Reading a minibinder interface, one mutant at a time

The target is UPF0102 protein DDZ06_04500 from Candidatus Uhrbacteria, or possibly one domain of it: MAKWRQQKGKDGEVYTAEVLKKKGWKILVMGYRTPFGEIDLVCEDQEEIVFVEVKTRTSTEFGYPEEAVTPAKVRHMQKSAHWILQKEQWMDRHWRLDVVAIIIKVPGHYEHHHIFSIDTHGQSW

The starting design is a 68-residue minibinder: QSEDLYDQMLAFLIELKAALDRGDFEEARRVFERIPRELSPQDRMFFGNSSGYRRIAKAIERKEAEQQ

Co-folded model of the target and the binder:
Amino acid sequence: MAKWRQQKGKDGEVYTAEVLKKKGWKILVMGYRTPFGEIDLVCEDQEEIVFVEVKTRTSTEFGYPEEAVTPAKVRHMQKSAHWILQKEQWMDRHWRLDVVAIIIKVPGHYEHHHIFSIDTHGQSW
Amino acid sequence: QSEDLYDQMLAFLIELKAALDRGDFEEARRVFERIPRELSPQDRMFFGNSSGYRRIAKAIERKEAEQQ
Repeated sequence: MAKWRQQKGKDGEVYTAEVLKKKGWKILVMGYRTPFGEIDLVCEDQEEIVFVEVKTRTSTEFGYPEEAVTPAKVRHMQKSAHWILQKEQWMDRHWRLDVVAIIIKVPGHYEHHHIFSIDTHGQSW
Repeated sequence: QSEDLYDQMLAFLIELKAALDRGDFEEARRVFERIPRELSPQDRMFFGNSSGYRRIAKAIERKEAEQQ
């Protein structure tokens, strides 16, 4: 049985999509381009639209990337989400922004860390 | 007017959090109730349907119930 070879950020997005599918999410779009940037995954979790940013790190990079969730990043994701909701005619849907950090331990072996609901620029303001 | 909608909402959230951190729940409520009136119907729908906005609304309602 051949192991899947990693291919940069694309492999992280594919792995994340598989993780989320196993949790019962629907993967609606991978790589949704907007005038304000690209959303890595557009998903549905129990009728809520979830816009997901995937951040990939190797095991030689210690720490999780939670501190990389900045107000500027959230604002760009909000602009992209707003555009997508309008484009798809989903303005009446509940929605949120999530981050999934992927940690590559060795080729083909990943761990993930899921940060839920970052759309208020962090819970602990 | 060239101010970004998302900059306006960030300013609102900062003002709201400051009031909540001070325990000034009357001011927090005034700020929170003002925002829907300042948004277009479309923007109200977008922000009002976000997970974060709905969590804040619930937290304010909870604090109000505790004062009664």

The site on the target combines a helix (R75 to Q86), a loop and strand (M91 to R96), and a further loop (S117 to W125). The binder meets it mainly with helices 1, 3 and 4. All structures and binding outcomes here are computed, not measured. Each mutant is compared with the parent sequence, meaning the best design so far.

Q: If the parent sequence acquires K17I/N49Y/S50V, which way does binding move?

A: Sharply downward, the prediction says, with no reliable placement on the target. In the parent, K17 of helix 1 lies against target W125, and loop residue S50 against W95. N49, in helix 3, hydrogen-bonds to the backbones of target M91 and W95. Tyrosine may fit poorly there, but the three substitutions cannot be separated.

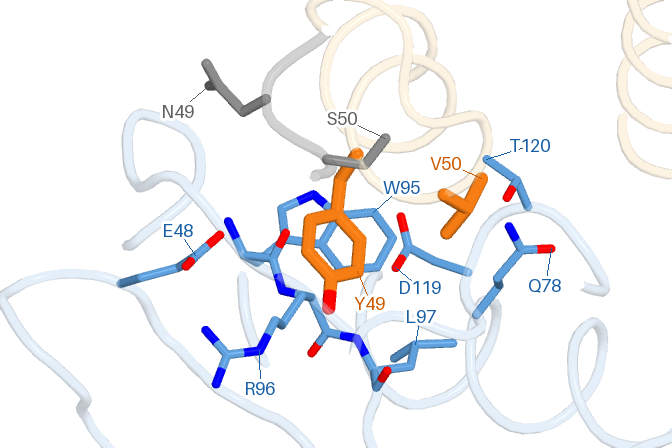
N49Y/S50V overlaid on the parent's pose near target W95 and R96, with old side chains gray, new ones orange and target residues blue. In every panel, a dashed line is a polar contact in that particular model; a bond that most other predictions lack is treated as absent in the text.

Q: Does L13Q/F46L/R55N bind better or worse than the parent?

A: Worse, as modelled. In helix 1, position 13 goes from resting against target T120 and W125 to grazing them. In helix 3, L46 still meets target H82 and L85 but gives up the phenylalanine's packing against W95, keeping the backbone hydrogen bond. Position 55, in helix 4, loses its bond to target S117. Thinner nonpolar contact is a plausible cause.

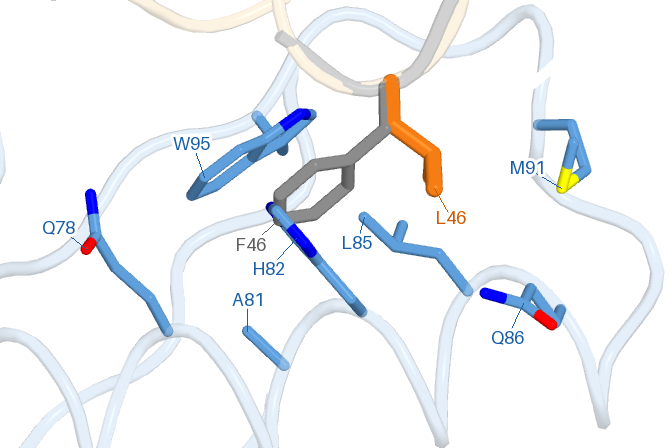
F46L among target H82, L85, M91 and W95.

Q: Does L13Y/F46D/G52K retain less affinity than the parent?

A: Yes, far less is predicted, and no dependable complex emerges. Aspartate would put a charge where F46 nestles against target L85 and W95, which is usually costly. Position 13 also grows, as does G52, whose backbone bonds to target D119 from the start of helix 4.

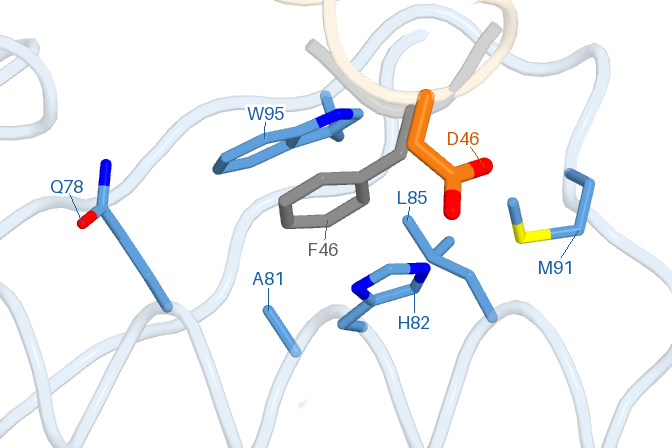
F46D superimposed on the parent's pose, near target H82, L85 and W95.

Q: Is complex formation favored or disfavored by F46V/N49M?

A: Strongly disfavored in the calculation, which leaves the binder's position uncertain. Valine probably cannot fill the space of the F46 ring, and methionine lacks the amide that suits N49 to bonding with the target backbone.

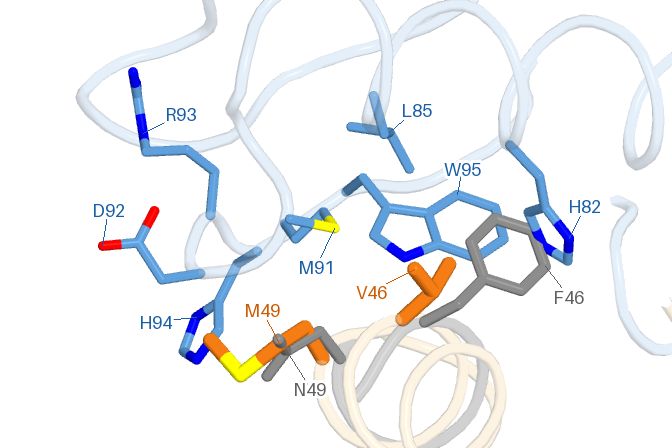
F46V/N49M beside target H82, L85 and M91 through W95.

Q: If the binder carries L13I/N49D/R55K, does binding get stronger?

A: No, it is expected to weaken greatly, and no trustworthy pose appears. The substitutions look mild, but aspartate cannot donate a side-chain hydrogen bond as asparagine does, which may matter beside the backbone of target M91. Altered packing at 13 or a disturbed bond from 55 to target S117 could contribute.

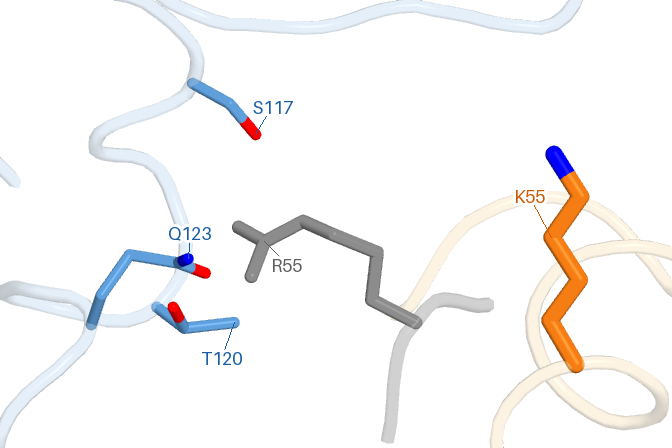
R55K placed on the parent's pose, near target S117, T120 and Q123.

Q: Where does L5I/Q42N/R54Y send binding?

A: Downward, most likely. Position 5 makes no lasting target contact either way. In helix 3, N42 hydrogen-bonds to target H82 and Q86, where glutamine only brushed the surface. In helix 4, Y54 stays against target H94 but lacks arginine's hydrogen bond, and binder L13 slips off W125. Those losses may outweigh the gains.

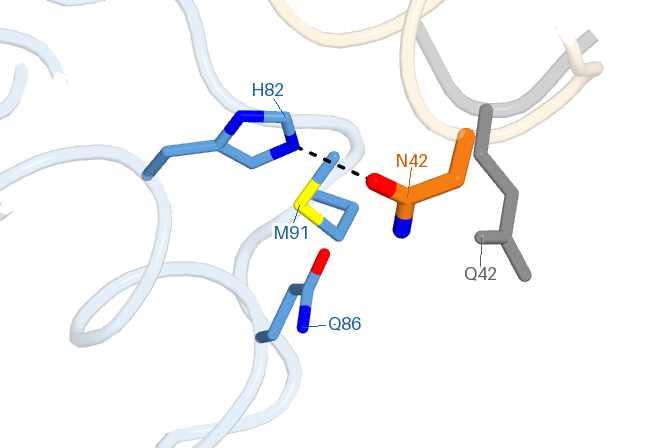
Q42N with target H82, Q86 and M91.

Q: Would L5K/D43T/S50F be a better or worse binder to order?

A: Much worse, by prediction. K5 reaches target H82, position 43 loses its faint contact with that residue, and F50 meets W95 as serine did. But the whole binder shifts, separating its Y6, L10 and S51 from target Q78, H121 and R96 respectively. The bulky ring at 50 may be responsible.

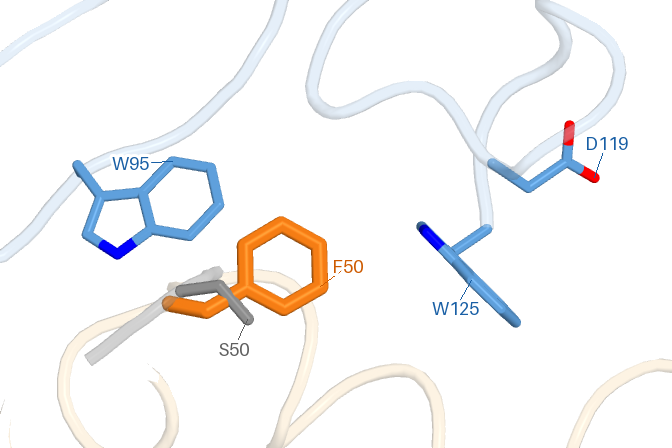
S50F with target W95, D119 and W125.

Q: Does Q42W/G52T hold less affinity than the parent?

A: Yes, its computed affinity is lower. W42 spreads over target H82, Q86 and M91, while T52 keeps a hydrogen bond to D119 and adds packing against D119 and T120. Binder L13 loses target W125, but otherwise the contacts do little to explain the decline.

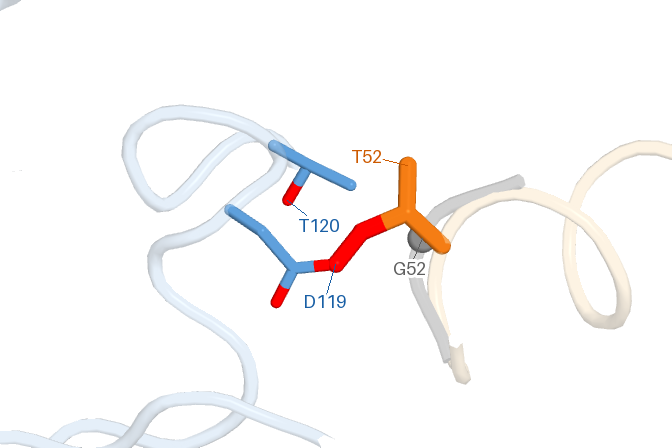
G52T next to target D119 and T120.

Q: Does Y6M/L10I/N49I favor or disfavor the complex?

A: It is predicted to disfavor it heavily, with no convincing arrangement found. In helix 1, the parent's Y6 lies along the target helix and bonds to H82, while L10 meets target H121. Both change shape, and isoleucine removes the polar side chain at 49, so there are several suspects.

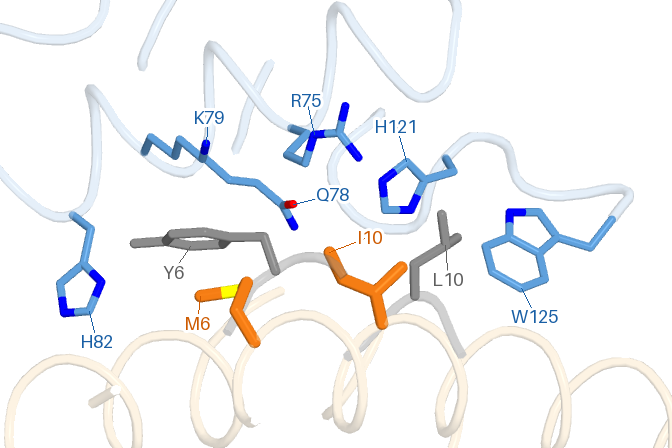
Y6M/L10I set on the parent's pose, near target R75, Q78, K79, H82 and H121.

Q: Would K17Y/S50Y/Y53L strengthen binding?

A: No, modelled binding weakens. Y17 keeps target W125, adds H121 and bonds to D119. Y50 keeps W95, adds R96 and bonds to the backbone of I118. However, position 53 in helix 4 loses its slight contact, and binder L10, L13 and S51 part from target H121, W125 and R96. The tyrosines seem to displace contacts as well as create them.

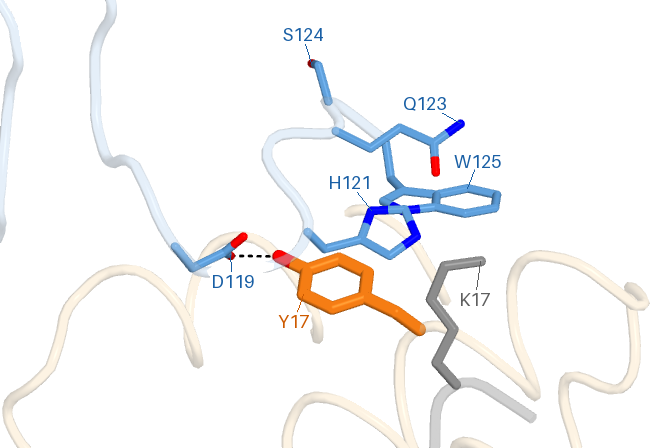
K17Y near target D119, H121 and W125.

Q: Suppose the parent acquires Q42N/G52P. Which way does binding go?

A: Upward, according to the prediction. N42 again hydrogen-bonds to target H82. P52 trades glycine's backbone bond to D119 for packing against target D119, T120 and W125, and binder R55 gains a bond to the W125 backbone. Proline often suits the start of a helix and may steady it, though neither substitution is tested alone. This mutant becomes the parent sequence.

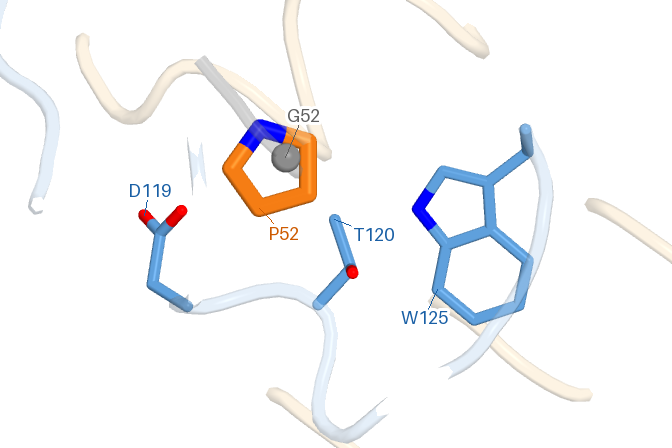
G52P beside target D119, T120 and W125.

Q: Is Y6P/M45Q/S51G a better or worse binder than this parent?

A: Better, as computed. P6 keeps tyrosine's contacts with target R75, Q78 and K79, losing the hydrogen bond to H82 but gaining a backbone bond to T120. In helix 3, Q45 still touches target M91, and its amide can now bond to that backbone. In helix 4, G51 drops serine's bond to target S117 but keeps its backbone pairing with W95.

Binder L10 also gains target T120, while P52 leaves D119 and T120. Smaller residues may let the binder settle differently, but the credit belongs to the set. All three carry forward into the parent sequence.

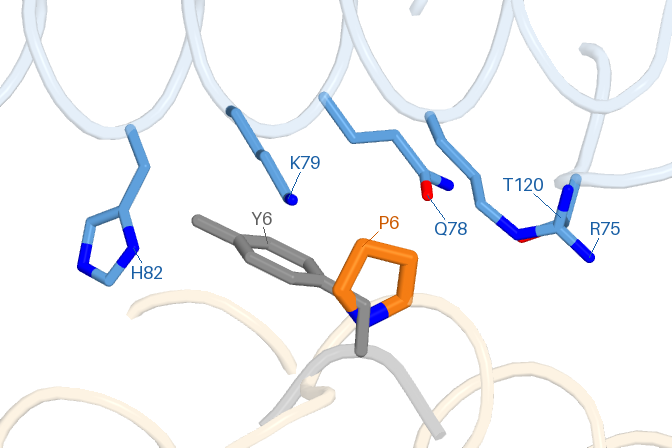
Y6P with target R75, Q78, K79, H82 and T120.

Q: Does S2P/L10A/R55K keep less affinity than the updated parent?

A: Yes, much less is expected, and the binder finds no well-defined position. S2, in the opening loop, has no regular target contact. L10 now lies against target D119, T120 and H121, a span alanine is probably too small to cover. R55K also puts the bond to the target's W125 backbone at risk.

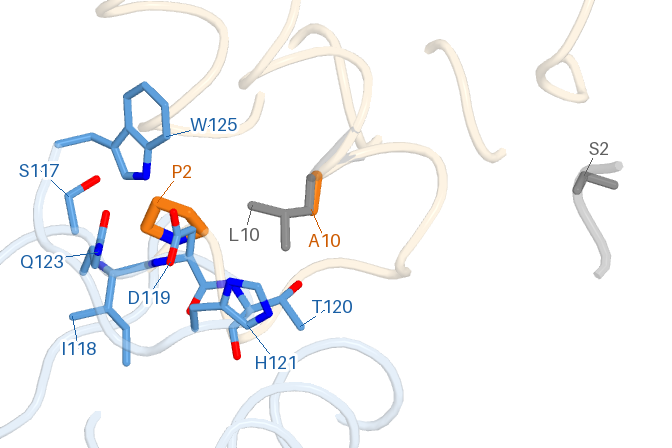
S2P/L10A overlaid on the parent's pose, with target D119, T120 and H121.

Q: Is complex formation helped or hindered by K17R/R55K?

A: Neither; the prediction is about level, and the parent stays. R17 only skims target W125, while K55 keeps its packing there without the backbone hydrogen bond. That bond looks dispensable, which points to L10A as the likelier problem in the previous mutant.

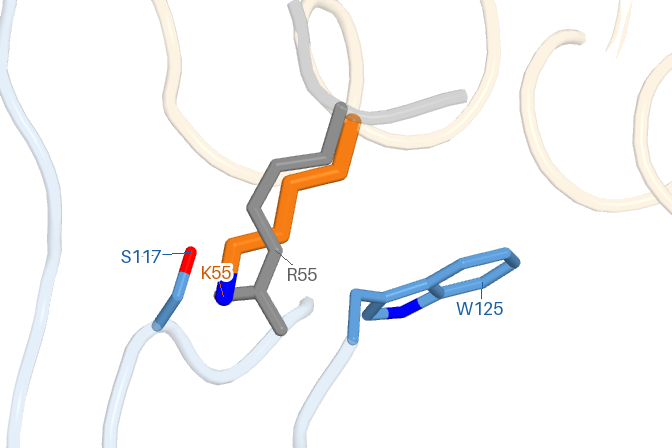
R55K near target S117 and W125.

Q: With L10M/P52L, does binding get stronger?

A: No, it is predicted to weaken drastically, without a credible pose. Both substitutions stay nonpolar, so shape may be the issue. Methionine is longer and more flexible than the leucine against target D119 to H121, and leucine replaces a compact, rigid ring beside target W125.

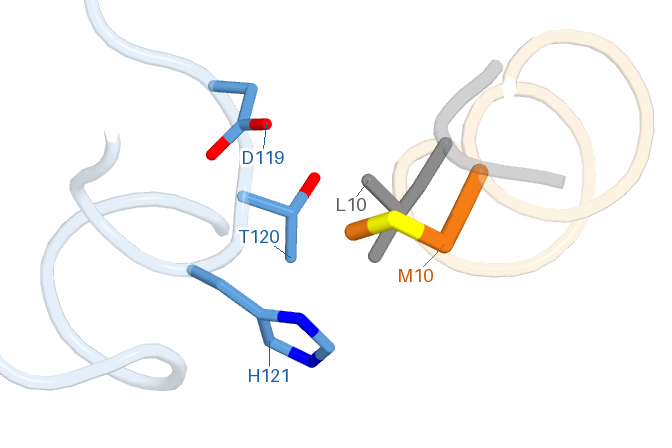
L10M superimposed on the parent's pose, by target D119, T120 and H121.

Q: In which direction does N42D/D43A/R54Q move binding?

A: Steeply downward in the model, which cannot place the binder with confidence. Both N42's hydrogen bond to target H82 and R54's to target H94 depend on side chains that change here. D43 only grazes H82, though its loss could matter within the binder.

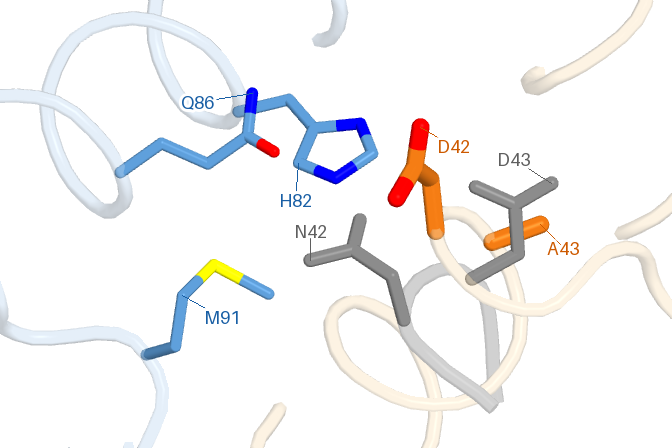
N42D/D43A placed on the parent's pose, near target H82, Q86 and M91.

Q: Does K17R/I56V bind better or worse?

A: About the same, by prediction, so the parent is kept. R17 and V56, the latter in helix 4, both rest against target W125 as their predecessors do. That tryptophan appears to accept similar neighbors.

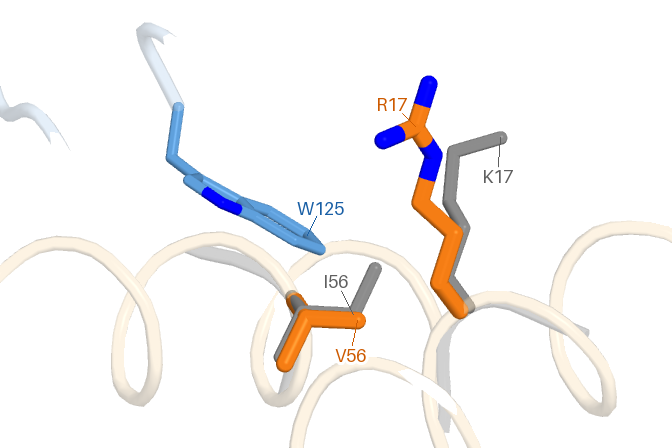
K17R/I56V around target W125.

Q: Does N42F/R54Y retain less affinity than the parent?

A: Yes, computed affinity falls a long way, and the pose is unresolved. Phenylalanine cannot make N42's side-chain bond to target H82, and tyrosine at 54 earlier failed to bond to target H94. Losing both could explain the drop.

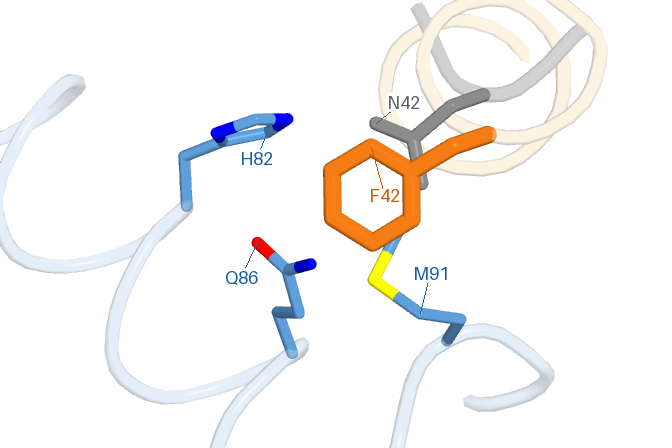
N42F set on the parent's pose, beside target H82, Q86 and M91.

The best design carries Y6P/Q42N/M45Q/S51G/G52P. It is predicted to bind far better than the start, with a confidently modelled interface: QSEDLPDQMLAFLIELKAALDRGDFEEARRVFERIPRELSPNDRQFFGNSGPYRRIAKAIERKEAEQQ

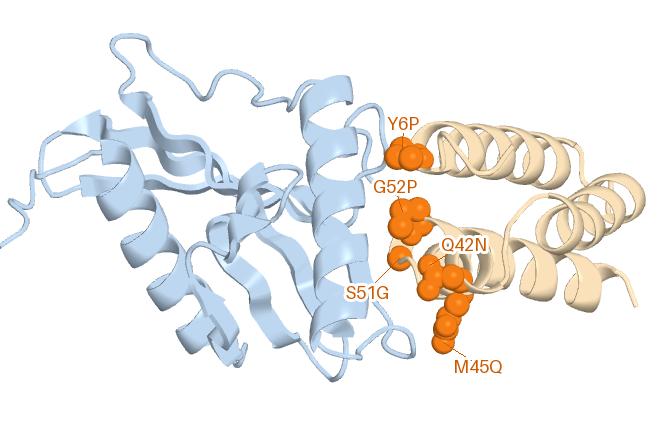
The whole final complex, with the target pale blue, the binder pale orange and side chains that differ from the start as orange spheres.

What does this target want? Every mutant combines substitutions, so the lessons for single positions are inferences. The predictions favor a core of binder F46, an aromatic ring against target A81, H82, L85 and W95, and N49, a small amide bonding to the M91 backbone. Binder residues 46, 49 and 51 all make backbone hydrogen bonds with target W95. Around that core, the predictions favor polar side chains: N42 for target H82, Q45 for the M91 backbone and R54 for H94.

In helix 1, they favor proline at 6 against the target helix, D7 in a salt bridge with target R75, and leucines at 10 and 13 against the target's D119 to W125 loop. At the start of helix 4, the compact run S50, G51, P52 fares best. Near target W125 there is some freedom, with lysine or arginine tolerated at binder positions 17 and 55, and valine at 56.

The predictions argue against replacing L10, L13, F46, N49 or R54, even with close relatives where those were tried, and against large side chains at 50 and 52 or aromatic rings at 42. Mutants with extra bulk often gain contacts and still come out with weaker predicted binding.